# Side-chain swaps in a nanobody against a glyoxalase-like protein

The target was a glyoxalase-like domain-containing protein from Pseudonocardiaceae.

Target sequence: MATEIQISFDANDPPKLAGFWAQALGYVQQPPPPGFATWEEFAVKNNIPFDSVDDYAAIIDPDGKGPRFLFQRVPDGSCR

Starting nanobody, numbered sequentially rather than by an antibody scheme: QVQLVESGGGSVQAGGSLRLSCAASGQTDSIEAMGWFRQAPGKEREGVAALSFGGGNKYYADSVKGRFTVSLDNAKNTVYLQMNSLKPEDTALYYCAALVTVKGPDGSRGSQLYWGQGTQVTVSA

All structures and binding effects here were computed and would need confirmation by experiment.

## 1. V100A and Q112V

Both swaps lay in the binder's CDR3, where V100 had no persistent target contact and Q112 grazed the target's I7 and F9. The pair was a predicted gain for binding over the starting design.

A100 brushed target F69, while V112 made no lasting contact. These small differences did not explain the gain, and neither swap was tested alone. The variant became the incumbent, the design on which further swaps were made and judged.

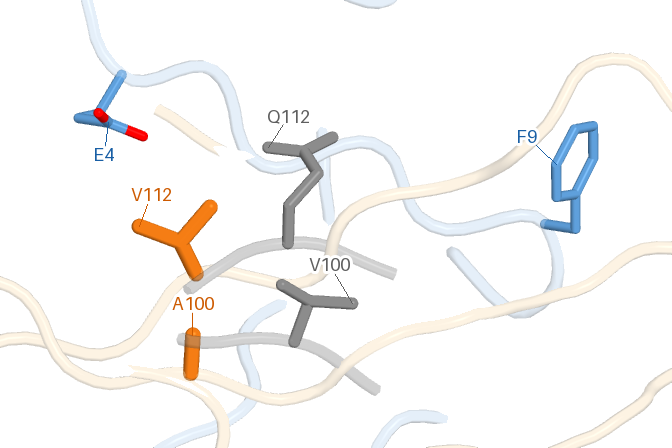
V100A and Q112V with target E4 and F9, showing old side chains in gray, new ones in orange and target residues in blue. Throughout, dashed lines are the polar contacts of just the one model drawn; a bond that most other predictions lack is treated as absent in the text.

## 2. S52N and N57R

In CDR2, S52 rested against target L25, while N57 lay against A24 and hydrogen-bonded to the backbone of the target's helical Q23 and A24. When binding was modelled, the result was parity with the incumbent, which stayed in place.

N52 only skimmed target A24 and L25. R57 kept the Q23 bond, lost the A24 bond and leaned on A24 and G26. Elsewhere, binder S111 lost its hydrogen bond to the target's L70 backbone.

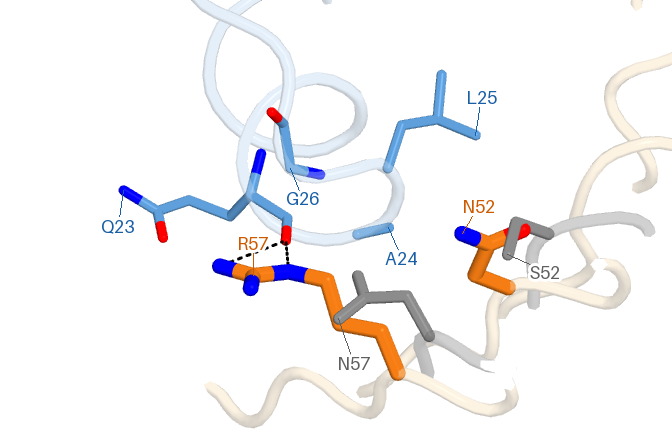
S52N and N57R with target Q23, A24, L25 and G26.

## 3. N57R

This variant changed only N57, the CDR2 residue bonded to the backbone of target Q23 and A24. It matched the incumbent in predicted binding and was not kept.

R57 retained the Q23 bond and lay along target A24, L25 and G26. The longer side chain's extra contact probably offset the missing A24 bond.

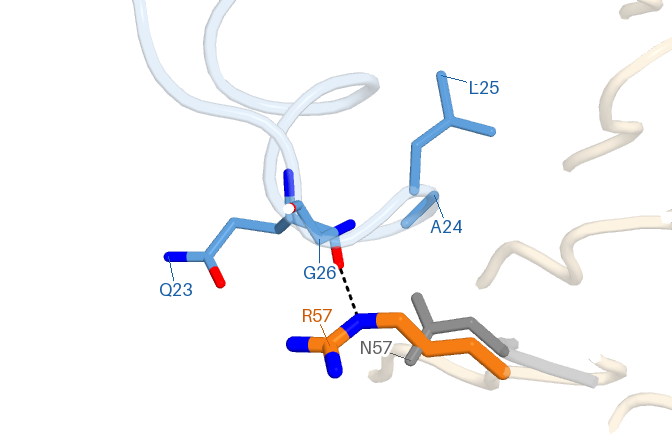
N57R with target Q23, A24, L25 and G26.

## 4. N57R and R109L

The same swap at the helix-bonding N57 was paired with one at CDR3's R109, which had no consistent target contact in the incumbent. With both installed, the nanobody was predicted to be an equivalent binder, so the incumbent stood.

R57 behaved as before, and L109 only grazed target P67. The leucine apparently found too little surface to bury.

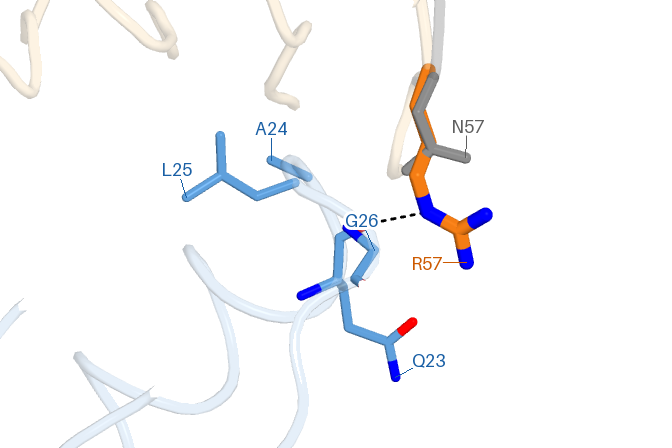
N57R with target Q23, A24, L25 and G26.

## 5. S52N and S111G

Binder S52 sat against target L25, while S111 in CDR3 touched target F69 and hydrogen-bonded to the L70 backbone. These swaps amounted to a computed gain for binding and were carried forward.

N52 still contacted L25, but G111 now formed a backbone-to-backbone hydrogen bond with target S8, in a strand. Binder R45, A50 and L99 gained contacts with target R80, A24 and F9, respectively. Binder E32 left target P67 and F69, and binder A33 left L25.

Removing the serine side chain plausibly let CDR3 approach the strand more closely. S52N had made little difference alongside N57R, which pointed toward S111G, although no variant isolated it.

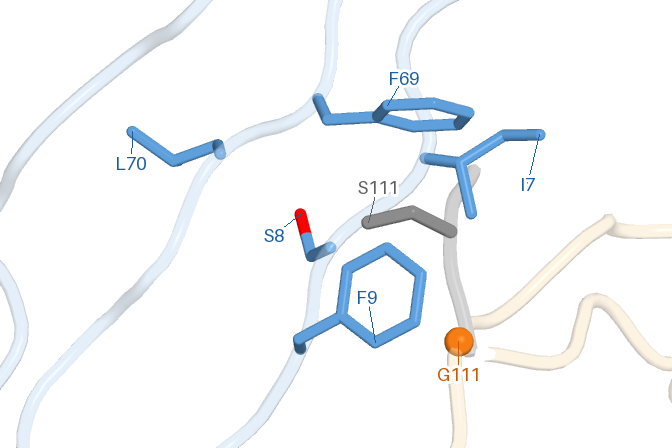
S111G with target I7, S8, F9, F69 and L70.

## 6. A97W

A97, at the base of CDR3, nestled against the target's helical W21. Modelled binding of the tryptophan variant showed a large loss relative to the incumbent, and the swap was dropped.

No reliable binding arrangement emerged. A site that suited a methyl group probably had no room for an indole ring, however hydrophobic its surroundings.

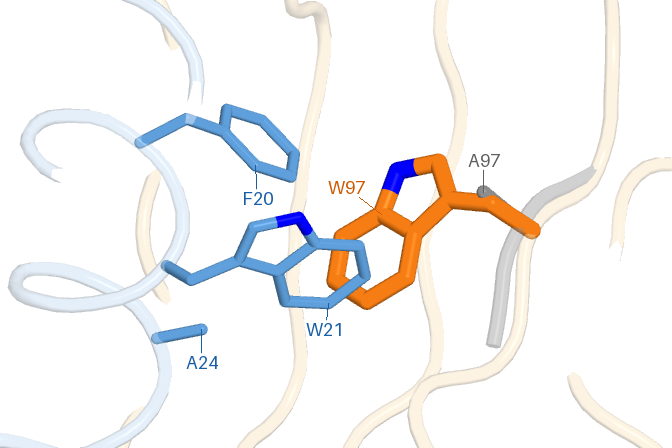
A97W superimposed on the incumbent's complex, with target F20, W21 and A24.

## 7. N57S and L99V

Binder N57 bonded to the backbone of target Q23 and A24, and L99 in CDR3 met the aromatic target residues F9, W21 and F71. The variant fell far short of the incumbent in predicted binding and was discarded.

The nanobody shifted on the target. S57 had no stable contact, and V99 touched W21, L25 and F69 but no longer F9 or F71. Binder R45 lost its links to target K16 and R80, and binder E44 came near the like-charged target D13. New contacts from binder F37 and N52 evidently did not compensate. Either shortened side chain could have loosened the fit.

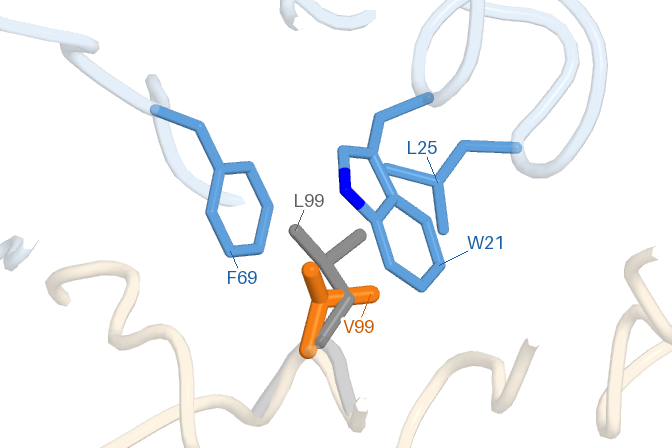
L99V with target W21, L25 and F69, with the two designs superimposed.

## 8. A98K and L99F

In CDR3, A98 lightly touched target W21, and L99 lay against F9, W21 and F71. With lysine and phenylalanine installed, the nanobody was expected to be a far inferior binder, and neither was retained.

Its position on the target was uncertain. The rigid ring may have crowded the aromatic cluster, or the lysine may have disturbed the loop's base.

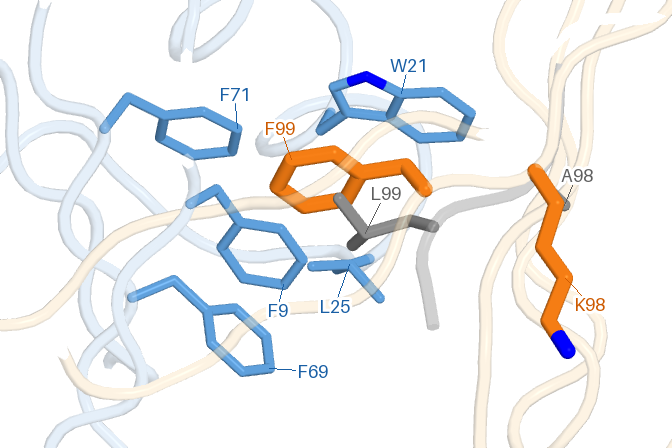
A98K and L99F superimposed on the incumbent's complex, with target F9, W21, L25, F69 and F71.

## 9. L51G and G111Y

L51 in CDR2 skimmed target A24, while binder G111 made the backbone bond to target S8. Together the swaps were a large predicted loss for binding and were set aside.

The complex could not be modelled with confidence. Tyrosine may have obstructed the approach to the strand, but glycine at 51 could also have destabilized CDR2.

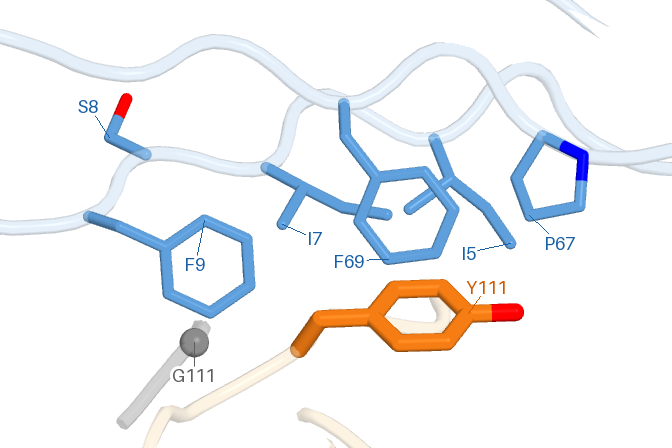
G111Y with target I5, I7, S8, F9, P67 and F69.

## 10. G111I

Here binder G111, the backbone partner of target S8, was changed alone. The computed result was a large loss of binding, so glycine stayed.

Again no dependable complex emerged. Serine had been accommodated here, though without the S8 bond, whereas both bulky replacements appeared in variants that fared badly. Space beside the strand was the likely constraint.

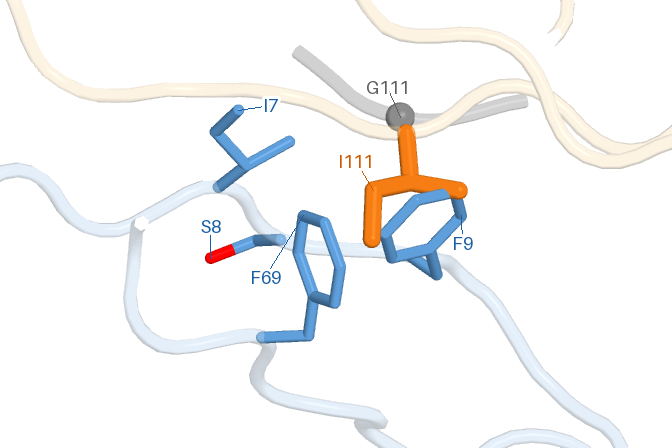
G111I superimposed on the incumbent's complex, with target I7, S8, F9 and F69.

## 11. N52F

N52 in CDR2 rested against target L25. Its phenylalanine variant greatly underperformed the incumbent in predicted binding and was rejected.

The nanobody had no well-defined placement. Although a ring might seem a good partner for leucine, this site had accepted the smaller, polar serine and asparagine, suggesting that phenylalanine was too large or disturbed the loop.

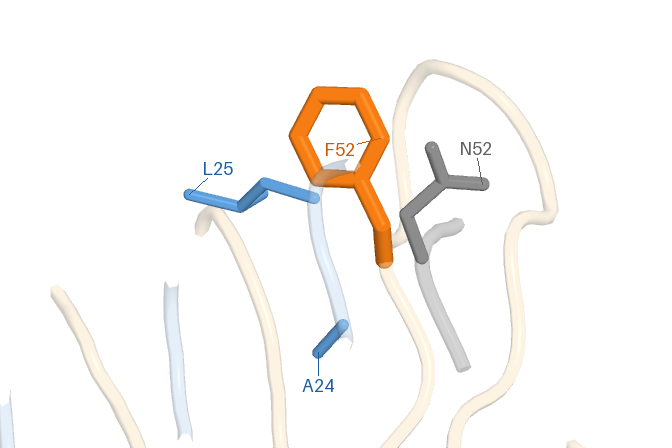
N52F with target A24 and L25.

## 12. N57R and R109L

The pair from variant 4 returned, now on an incumbent carrying N52 and G111. Binder N57 still bonded to the backbone of target Q23 and A24, but R109 now lay against target I7. With both swaps installed, the nanobody was predicted to be a superior binder and became the incumbent.

R57 kept the Q23 bond and contacted G26, while L109 settled against I7. Binder R45 gained a hydrogen bond to target N12, and binder L99 reached L25. The intervening swaps had probably positioned residue 109 where a hydrophobic side chain was useful, though the credit could not be divided. A previously neutral pair had become favorable in a new background.

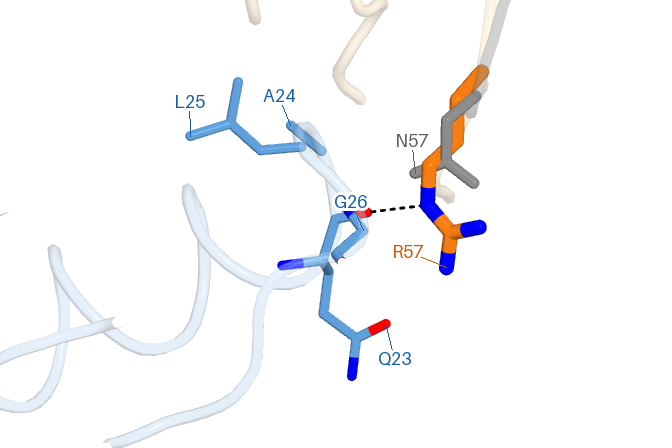
N57R with target Q23, A24, L25 and G26.

## 13. M34V and G104L

M34 in CDR1 grazed target W21, and G104 in CDR3 had no regular target contact. The swaps made little difference to predicted binding and were not adopted.

V34 likewise brushed W21, and L104 found no steady partner. Neither position appeared to contribute much to the interface.

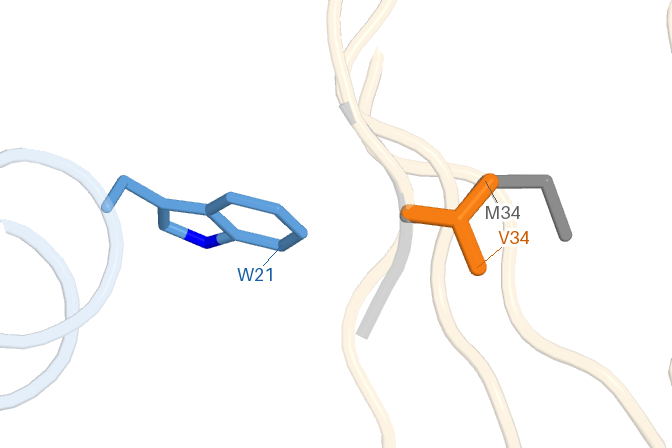
M34V with target W21.

## 14. T101V

T101 in CDR3 lay against target I7 and F69. Modelled binding of this variant showed a gain over the incumbent, and it was kept.

V101 retained the I7 contact but lost F69. Valine resembles threonine in shape, with a methyl replacing the hydroxyl, so the gain probably came from a better chemical match to the nonpolar isoleucine.

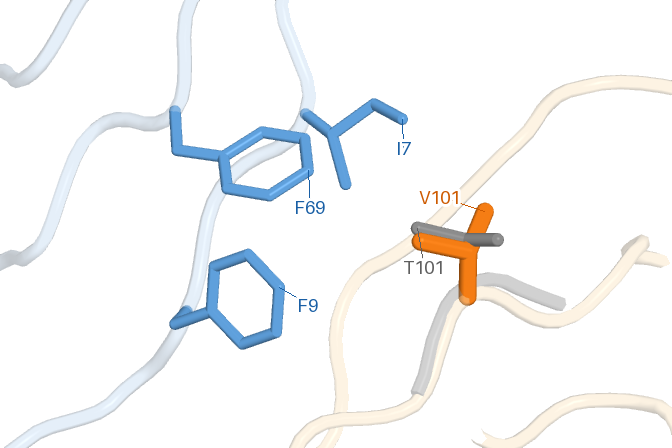
T101V with target I7, F9 and F69.

## 15. A50K and G110V

A50 in CDR2 fitted against the target's helical F20 and A24, while G110 in CDR3 skimmed target I7 and S8. The variant trailed far behind the incumbent in computed binding and was abandoned.

No trustworthy arrangement was found. Lysine may have forced bulk and charge against the hydrophobic helix face, or valine may have restricted the loop beside G111.

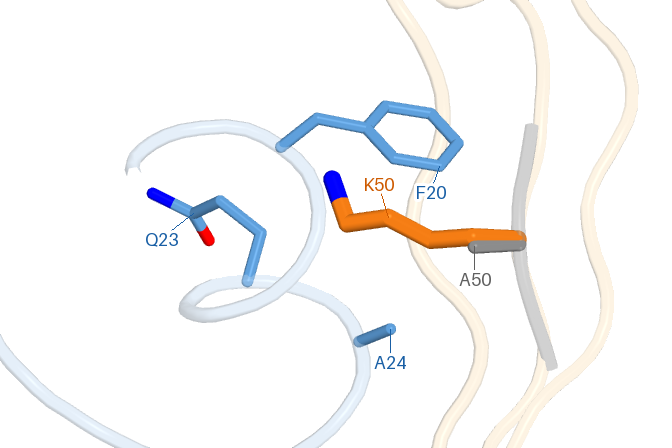
A50K superimposed on the incumbent's complex, with target F20, Q23 and A24.

## 16. Y59F and L99S

Y59 in CDR2 lay against target F20 and Q23, and binder L99 by now touched target F9, W21, L25, F69 and F71. With these swaps installed, the nanobody was predicted to be a far inferior binder, leaving the incumbent unchanged.

The bound position was unresolved. Putting a small polar serine into the hydrophobic cluster seemed a likelier cause than removing tyrosine's hydroxyl, but the swaps were not separated.

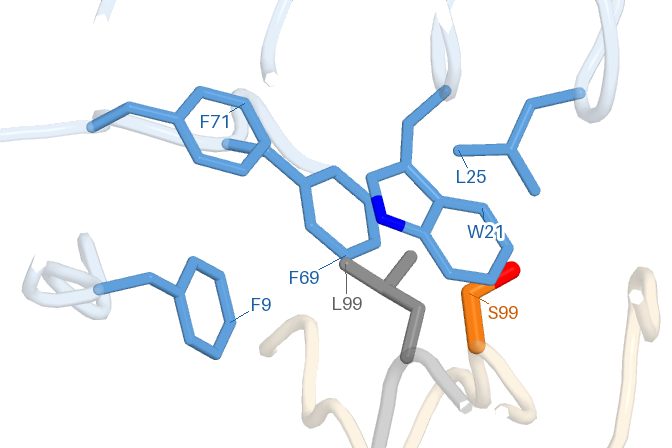
L99S with target F9, W21, L25, F69 and F71.

## What the predictions favored

The best design was variant 14, carrying S52N, N57R, V100A, T101V, R109L, S111G and Q112V. Its predicted binding far exceeded that of the starting nanobody, and its interface was modelled with confidence.

Final sequence: QVQLVESGGGSVQAGGSLRLSCAASGQTDSIEAMGWFRQAPGKEREGVAALNFGGGRKYYADSVKGRFTVSLDNAKNTVYLQMNSLKPEDTALYYCAALAVVKGPDGSLGGVLYWGQGTQVTVSA

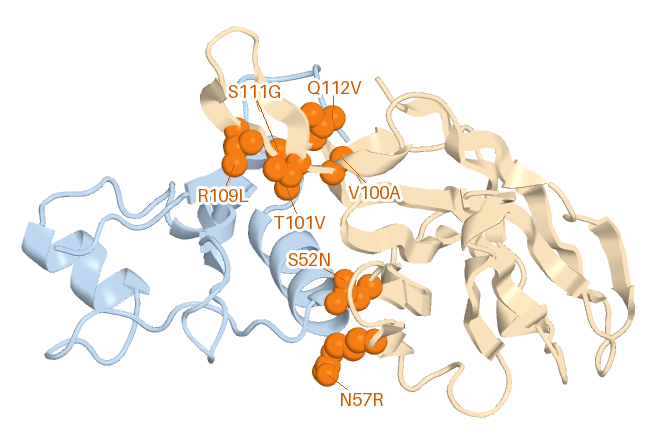
The final complex, with the target in pale blue, the binder in pale orange and side chains differing from the start as orange spheres.

The predictions favored hydrophobic coverage of the target's helix and strands. Binder L99 and L113 met target F9, W21 and F71, while binder F37, Y59 and W115 covered the helix around L17 and F20. Leucine appeared well sized at 99, although its replacements always came with another swap. Target I7 suited aliphatic partners, V101 and L109.

Close approaches favored small binder residues: alanine at 97 against target W21, alanine at 50 against F20 and A24, serine or asparagine at 52, and glycine at 111 for the backbone bond to target S8. Polar contacts completed the interface, with binder R57 bonding to the target's Q23 backbone, binder E44 forming a salt bridge with target K16, and binder R45 bonding to target N12, K16 and R80.

The clearest thing to avoid was bulk at binder positions 52, 97 and 111, where single swaps caused large predicted losses. Charge at 50 and a small polar residue at 99 were also suspect, on less direct evidence.